# Reading a minibinder's interface with MsrA

The target is peptide methionine sulfoxide reductase MsrA: MKATFGAGCFWHVEDLLSKTKGVKSTRVGYTGGIVSDPTYEQVCTDTTGHAEAVEIEYDPDVVSYEDLLDIFWSNHDPTTKDRQGPDVGRQYRSAIFFHSDSQKESAAKSRDDLGQSGRHSSPIVTEIVQSGKFYPAEEYHQKYLKKKGY

The starting design is a 63-residue minibinder: QLSEAEAKRLARVIFKQAERELARRGLSVPHISYRTLARVMREVMRAQGYSEDNIDRVIKANQ

Predicted complex (target, then binder):
Amino acid sequence: MKATFGAGCFWHVEDLLSKTKGVKSTRVGYTGGIVSDPTYEQVCTDTTGHAEAVEIEYDPDVVSYEDLLDIFWSNHDPTTKDRQGPDVGRQYRSAIFFHSDSQKESAAKSRDDLGQSGRHSSPIVTEIVQSGKFYPAEEYHQKYLKKKGY
Amino acid sequence: QLSEAEAKRLARVIFKQAERELARRGLSVPHISYRTLARVMREVMRAQGYSEDNIDRVIKANQ
């Protein structure tokens, strides 16, 4: 099964998910925008509409989509519109790109539950949108933290 | 002009210096973008007086 998440810089999101039991493969890339085959430099202009995202293949018999959502929510700040920490721009937005109606429903419920939990002092701004074309990022971005020995 | 081999060796040194500078700012490589890492590496190199050409070579060698 596929899942796609934007949670700021795709490096640490890929590293985290690649270490999760049941995740078979990861790739980082660009999605949710209007420019085909964008480069990293084009995305950094903040004019393409793309998010940095990680697309994964997972075994639903080993890890559920809800387990993946829990990992997603626990490992970034979902309250900062179009930014993650020091990284400012729509490319770093919190987003869930769903691949099915079941994923959409689970994502929406989990966002609502998080918003009611009191864990965050500001509203949850995560966008929940249908997955579209995923454009893999340049090879030097793939598994970057692993390649640097983190 | 740095050779490719020289740029790769220097990139390792500058990367460690950038890690220390990020730590001084309360940041770390796993939790920043490539854009931010590249910016900090450039800042470190400019402070040491490297030419823009050699900075570009080192940043590319770090990819």

The site on MsrA is rich in aromatic side chains, including W11, Y40, Y92, Y140, Y144 and Y150. Alongside them lie C9, P86 and the charged E41, D87 and K148.

The structures and the direction of every change in binding are computed predictions, unconfirmed by measurement. Each mutant is built from and compared with the baseline, the best design so far. Replacements are always in the binder, and target residues are identified as such.

## 1. E19Y+S33R+R35N

E19 in helix 1 hydrogen-bonds to target Y150, loop residue S33 to target D87 and Y92, and R35 in helix 2 to target Y40, C44 and V88. What happens when all three change?

The modelled interface deteriorates sharply, and no reliable pose emerges. Arginine may be too large for the serine's place, but its effect is not isolated.

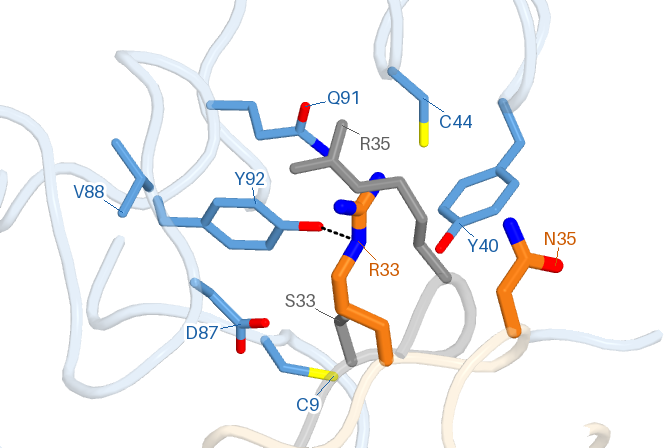
S33R and R35N near target Y40, D87 and Y92, with old side chains gray, new ones orange and target residues blue. Throughout, dashed lines are the polar contacts of just the one model drawn; the discussion ignores those that don't recur across predictions.

## 2. N62E

N62 in helix 3 hydrogen-bonds to target Y144 and K148. What does a negative charge do here?

The modelled interface holds about level. E62 bonds to target Y144 and forms a salt bridge with target K148, but binder F15 loses contact with target Y150, perhaps offsetting the gain.

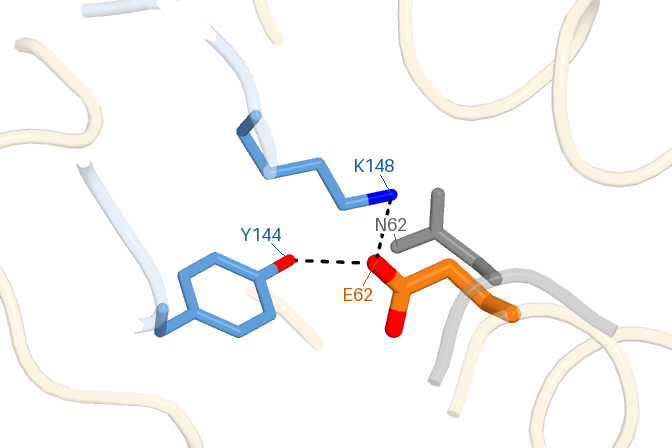
N62E beside target Y144 and K148.

## 3. I32T

Loop residue I32 only grazes target C9, W11, P86 and D87. Does a smaller, polar threonine matter?

The modelled interface is essentially unchanged. T32 stays just as peripheral, which may explain the tolerance, although binder S33 loses its packing against target D87 and its bond to target Y92.

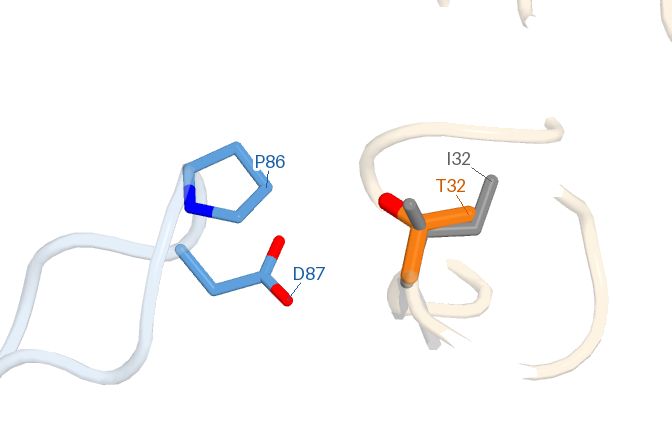
I32T near target P86 and D87.

## 4. P30I+S33E+L37T

Loop residue P30 rests on target Y150, S33 sits among target C9, D87 and Y92, and L37 in helix 2 meets target W11 and Y144. How do these replacements fare together?

The modelled interface deteriorates greatly, leaving the binder's placement uncertain. Glutamate could repel target D87, and threonine offers less hydrophobic surface than leucine, but neither can be singled out.

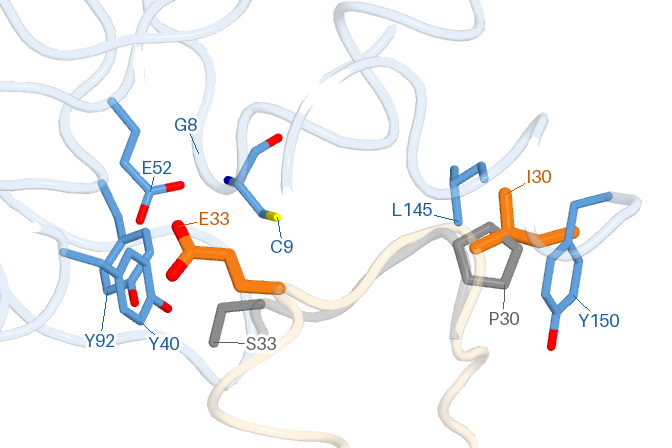
S33E and P30I, overlaid on the earlier design's pose, near target C9, Y92 and Y150.

## 5. I32T+T36I+Q63R

I32 lies at the interface's edge, T36 in helix 2 hydrogen-bonds to target D87, and the terminal Q63 leans on target Y140. What comes of changing them together?

The modelled interface improves, and this mutant becomes the baseline. T32 remains peripheral, I36 packs against target P86, and R63 keeps target Y140 while forming a salt bridge with target E41. These additions plausibly outweigh the contacts lost at binder positions 33, 35 and 36, though the credit belongs to the set.

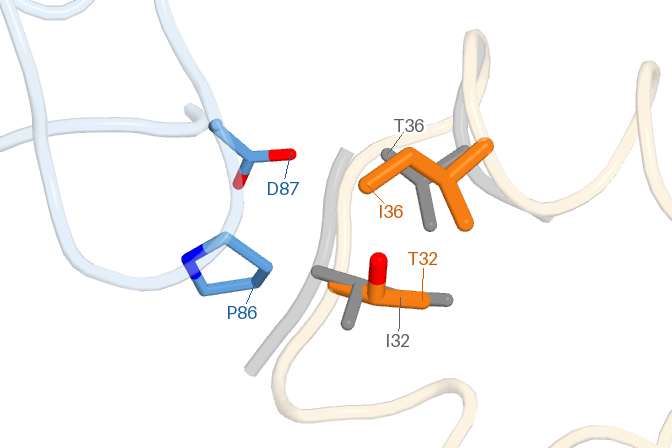
I32T and T36I beside target P86 and D87.

## 6. N62E

In the new baseline, N62 hydrogen-bonds to target K148 alone. How does glutamate behave in this setting?

This time the modelled interface improves, and N62E is carried forward. E62 keeps the backbone bond to target K148, pairs with its charge and reaches target Y144. Asparagine already made that last bond in the starting design, so glutamate may have more to add now.

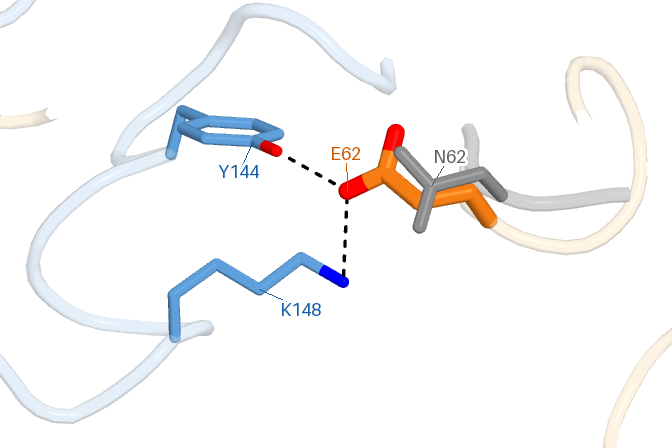
N62E with target Y144 and K148.

## 7. L27F

Loop residue L27 lies against target P86. Does an aromatic ring suit this contact?

The modelled interface deteriorates. F27 still meets target P86, so the contacts do not explain the decline.

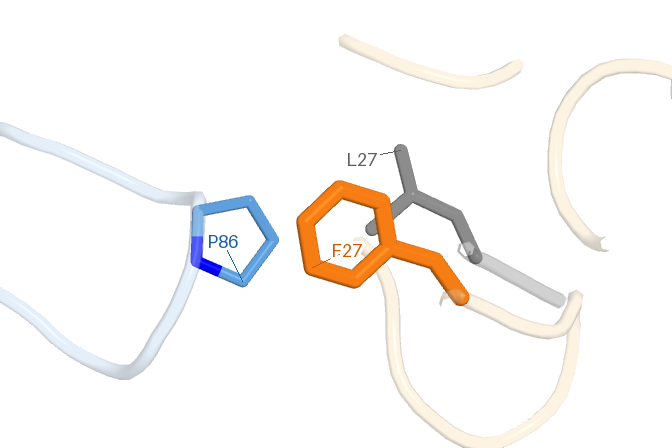
L27F next to target P86.

## 8. Y34E+I36A+E62G

Y34 in helix 2 nestles among target W11, Y40, Y140 and H141, I36 touches target P86, and E62 holds target Y144 and K148. What do smaller side chains bring?

The result is a large deterioration of the modelled interface. E34 loses target Y140, A36 has no lasting contact, and G62 only brushes target K148. Binder L27 and S33 also lose contacts, so the cost is probably shared.

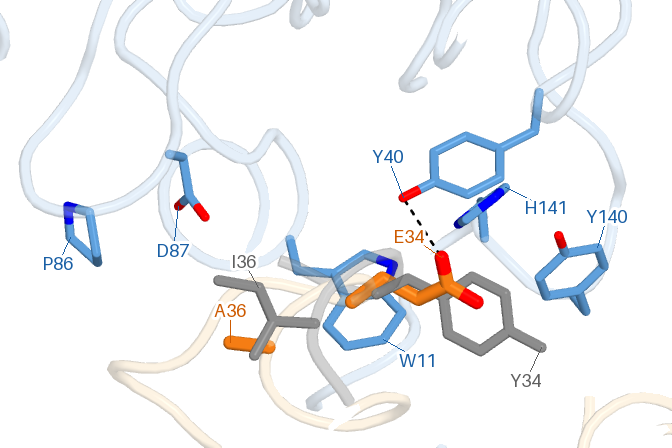
Y34E and I36A among target W11, Y40, P86 and Y140.

## 9. R63E

R63 pairs with target E41 and rests on target Y140. What if its charge is reversed?

The modelled interface deteriorates. E63 keeps the packing but sits close to target E41, where like charges probably repel. Neighbouring binder E62 also loses its hydrogen bonds to target Y144 and K148.

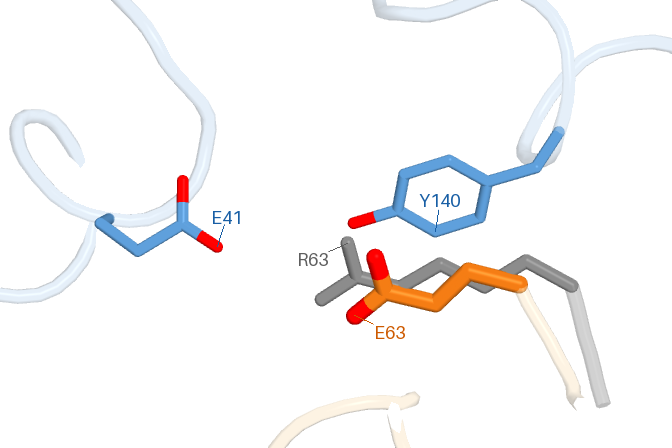
R63E beside target E41 and Y140.

## 10. Y34H

Y34 contacts target W11, Y40, Y140 and H141. Can histidine's ring take its place?

With histidine, the modelled interface deteriorates. H34 loses target Y140 while keeping the others, suggesting that the smaller ring cannot span this aromatic pocket.

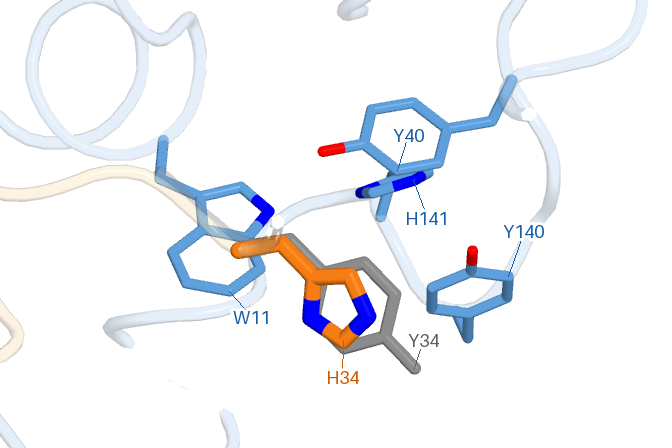
Y34H among target W11, Y40, Y140 and H141.

## 11. L37Y

L37 sits against target W11. How does a tyrosine fare beside that tryptophan?

The modelled interface deteriorates steeply. Y37 only skims target W11 and Y144, and binder F15 loses target K148. The ring likely fits poorly in the leucine's space.

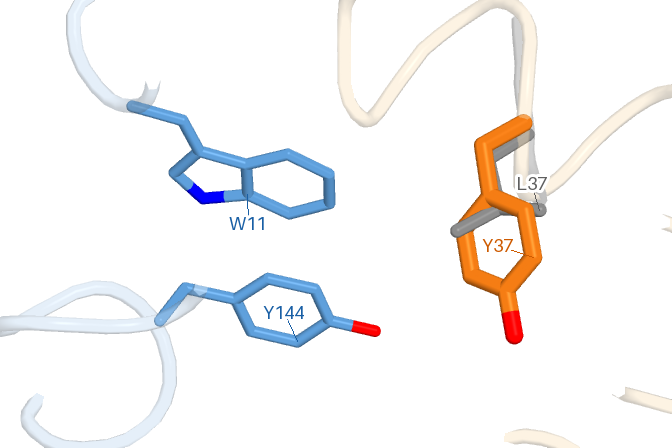
L37Y near target W11 and Y144.

## 12. V29T+I36F+R63G

Loop residue V29 touches target Y150, I36 meets target P86, and R63 engages target E41 and Y140. Where does this combination lead?

The modelled interface deteriorates severely, with no dependable pose. Glycine cannot form the salt bridge, but added polarity at 29 or bulk at 36 could also contribute.

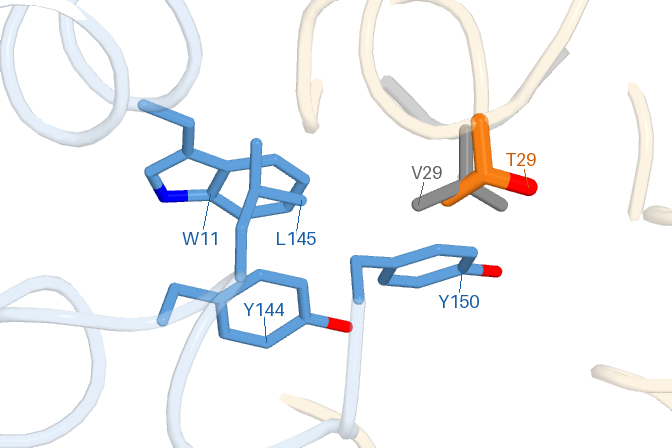
V29T near target W11, Y144, L145 and Y150.

## 13. L37I

L37 packs against target W11. Does its isomer, isoleucine, serve equally well?

Despite the similarity, the modelled interface deteriorates greatly. I37 still touches target W11, so the contacts leave this unexplained. Together with L37Y, the result suggests that leucine's particular shape matters.

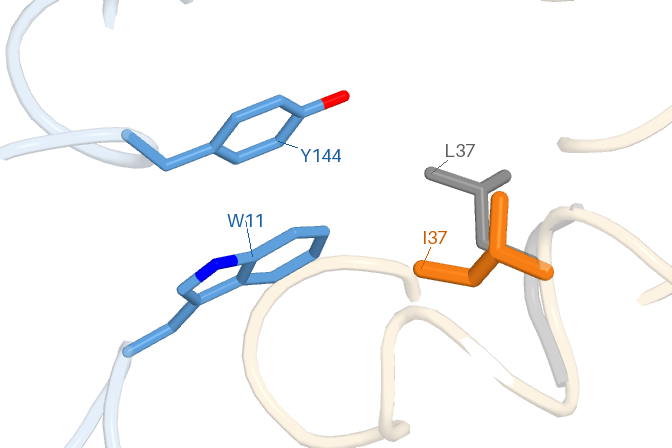
L37I beside target W11 and Y144.

## 14. E19S+S33N+Y34F

E19 bonds to target Y150, S33 bonds to target D87 and Y92, and Y34 occupies the target's aromatic pocket. What follows from altering their polar groups?

The modelled interface deteriorates sharply, and the binder cannot be placed with confidence. Disrupted hydrogen bonding is a plausible cause, but the replacements cannot be judged separately.

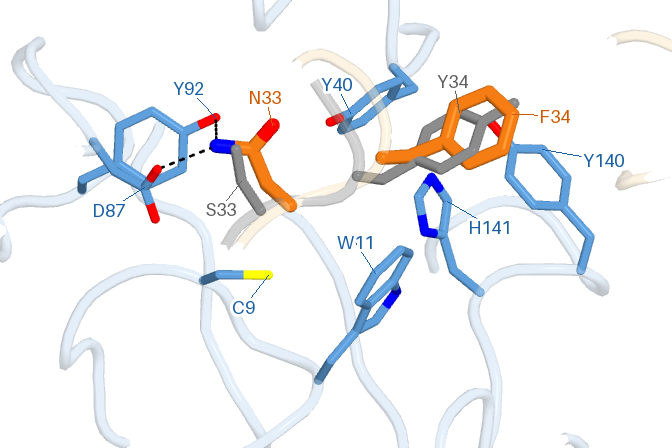
S33N and Y34F among target W11, Y40, D87 and Y92.

## 15. R35Q

R35 lies against target Y40 and C44, bonds through its backbone to the former, and in this baseline also bonds to target Q91. What does a shorter, neutral glutamine do?

The modelled interface improves, and R35Q joins the baseline. Q35 keeps the packing and backbone bond but hydrogen-bonds to target Y92 in place of target Q91, while binder S33 regains its packing against target D87. Glutamine's reach may better match this polar spot.

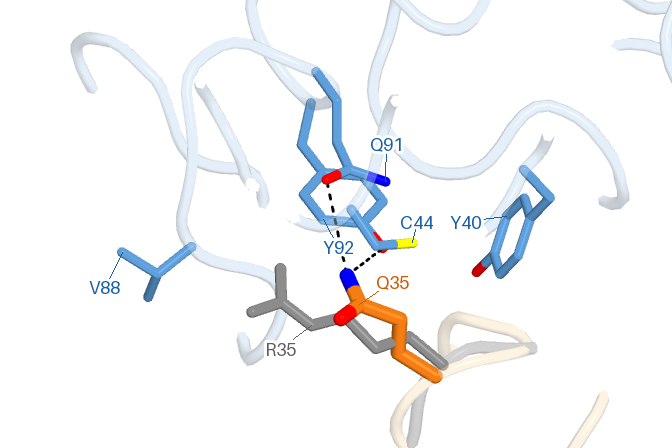
R35Q among target Y40, C44, Q91 and Y92.

## 16. P30K+Y34F+R63L

P30 rests on target Y150, Y34 fills the pocket beside target W11, and R63 pairs with target E41. How does the design respond?

A large deterioration of the modelled interface follows, without a trustworthy pose. Losing proline's rigidity, tyrosine's hydroxyl or arginine's charge could each play a part.

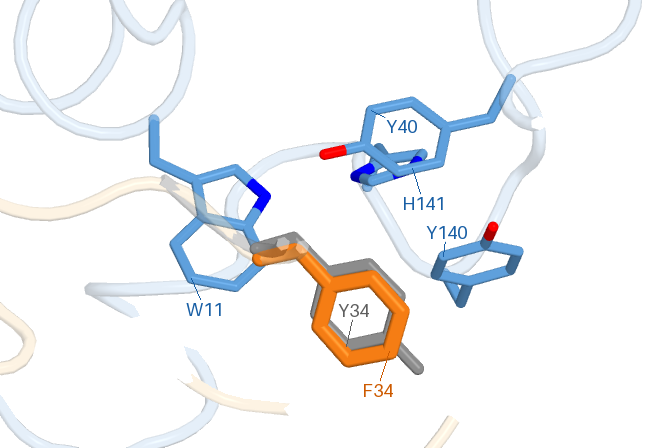
Y34F among target W11, Y40, Y140 and H141.

## 17. F15L+V29P+R63Q

F15 in helix 1 lies against target K148 and Y150, V29 also meets target Y150, and R63 contacts target E41 and Y140. What is the joint effect?

The modelled interface deteriorates heavily. P29 and Q63 keep their packing, but L15 makes no consistent contact and the salt bridge to target E41 disappears. Both losses probably count.

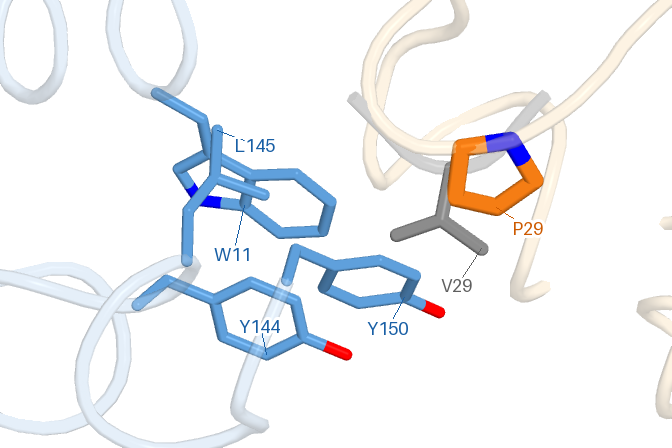
V29P near target W11, Y144, L145 and Y150.

## 18. E19R

E19 hydrogen-bonds to target Y150. Can arginine fill that role?

Here the modelled interface deteriorates greatly. R19 scarcely contacts target Y150. A likely reason is that glutamate can accept a hydrogen bond from the tyrosine's hydroxyl, whereas arginine's side chain is a donor.

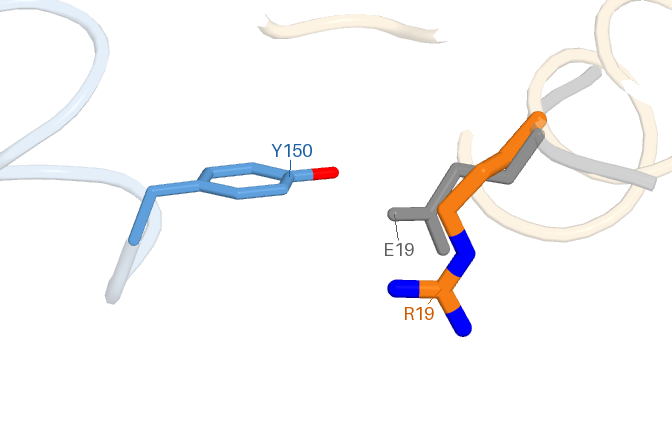
E19R beside target Y150.

## 19. V29A+Y34L+R63K

V29 touches target Y150, Y34 sits in the target's aromatic pocket, and R63 pairs with target E41. What happens with smaller side chains that retain hydrophobicity or charge?

The modelled interface deteriorates severely, and no clear pose is found. Removing the ring at 34 may contribute, although the other replacements cloud that reading.

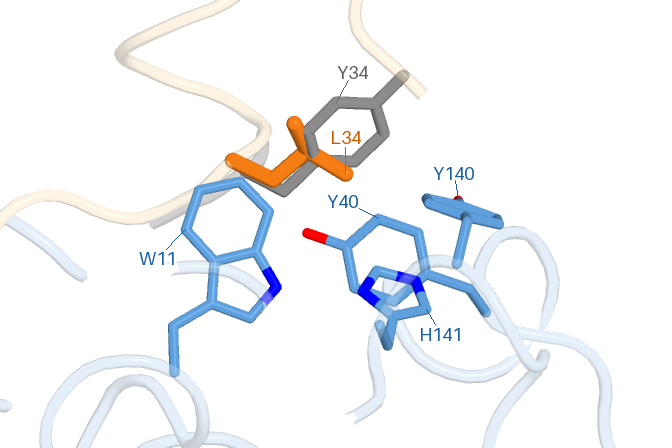
Y34L among target W11, Y40, Y140 and H141.

## What MsrA wants from a binder

The best design is mutant 15, which carries I32T+R35Q+T36I+N62E+Q63R relative to the start: QLSEAEAKRLARVIFKQAERELARRGLSVPHTSYQILARVMREVMRAQGYSEDNIDRVIKAER

Its modelled interface is confidently predicted and greatly improved over the starting one.

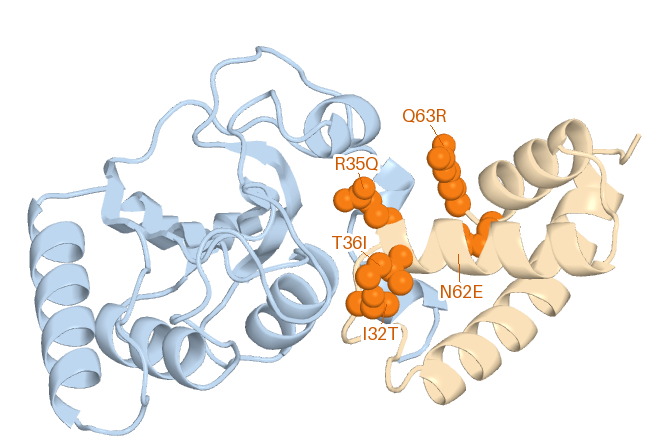
The whole final complex, with the target pale blue, the binder pale orange and side chains that differ from the start as orange spheres.

The predictions favor a core at binder positions 33 to 37: a small serine bonding to target D87, tyrosine spanning the aromatic pocket, glutamine reaching target Y92, isoleucine on target P86 and leucine against target W11. Support for S33 and I36 comes only from contacts and combined replacements.

Around that core, they favor F15, V29 and P30 packing against target Y150, with E19 supplying a hydrogen bond, and leucine at 27 beside target P86. At the binder's end they favor complementary charges, with E62 facing target K148 and R63 facing target E41.

They disfavor phenylalanine at 27, histidine at 34, tyrosine or isoleucine at 37, and charge reversal at 19 or 63.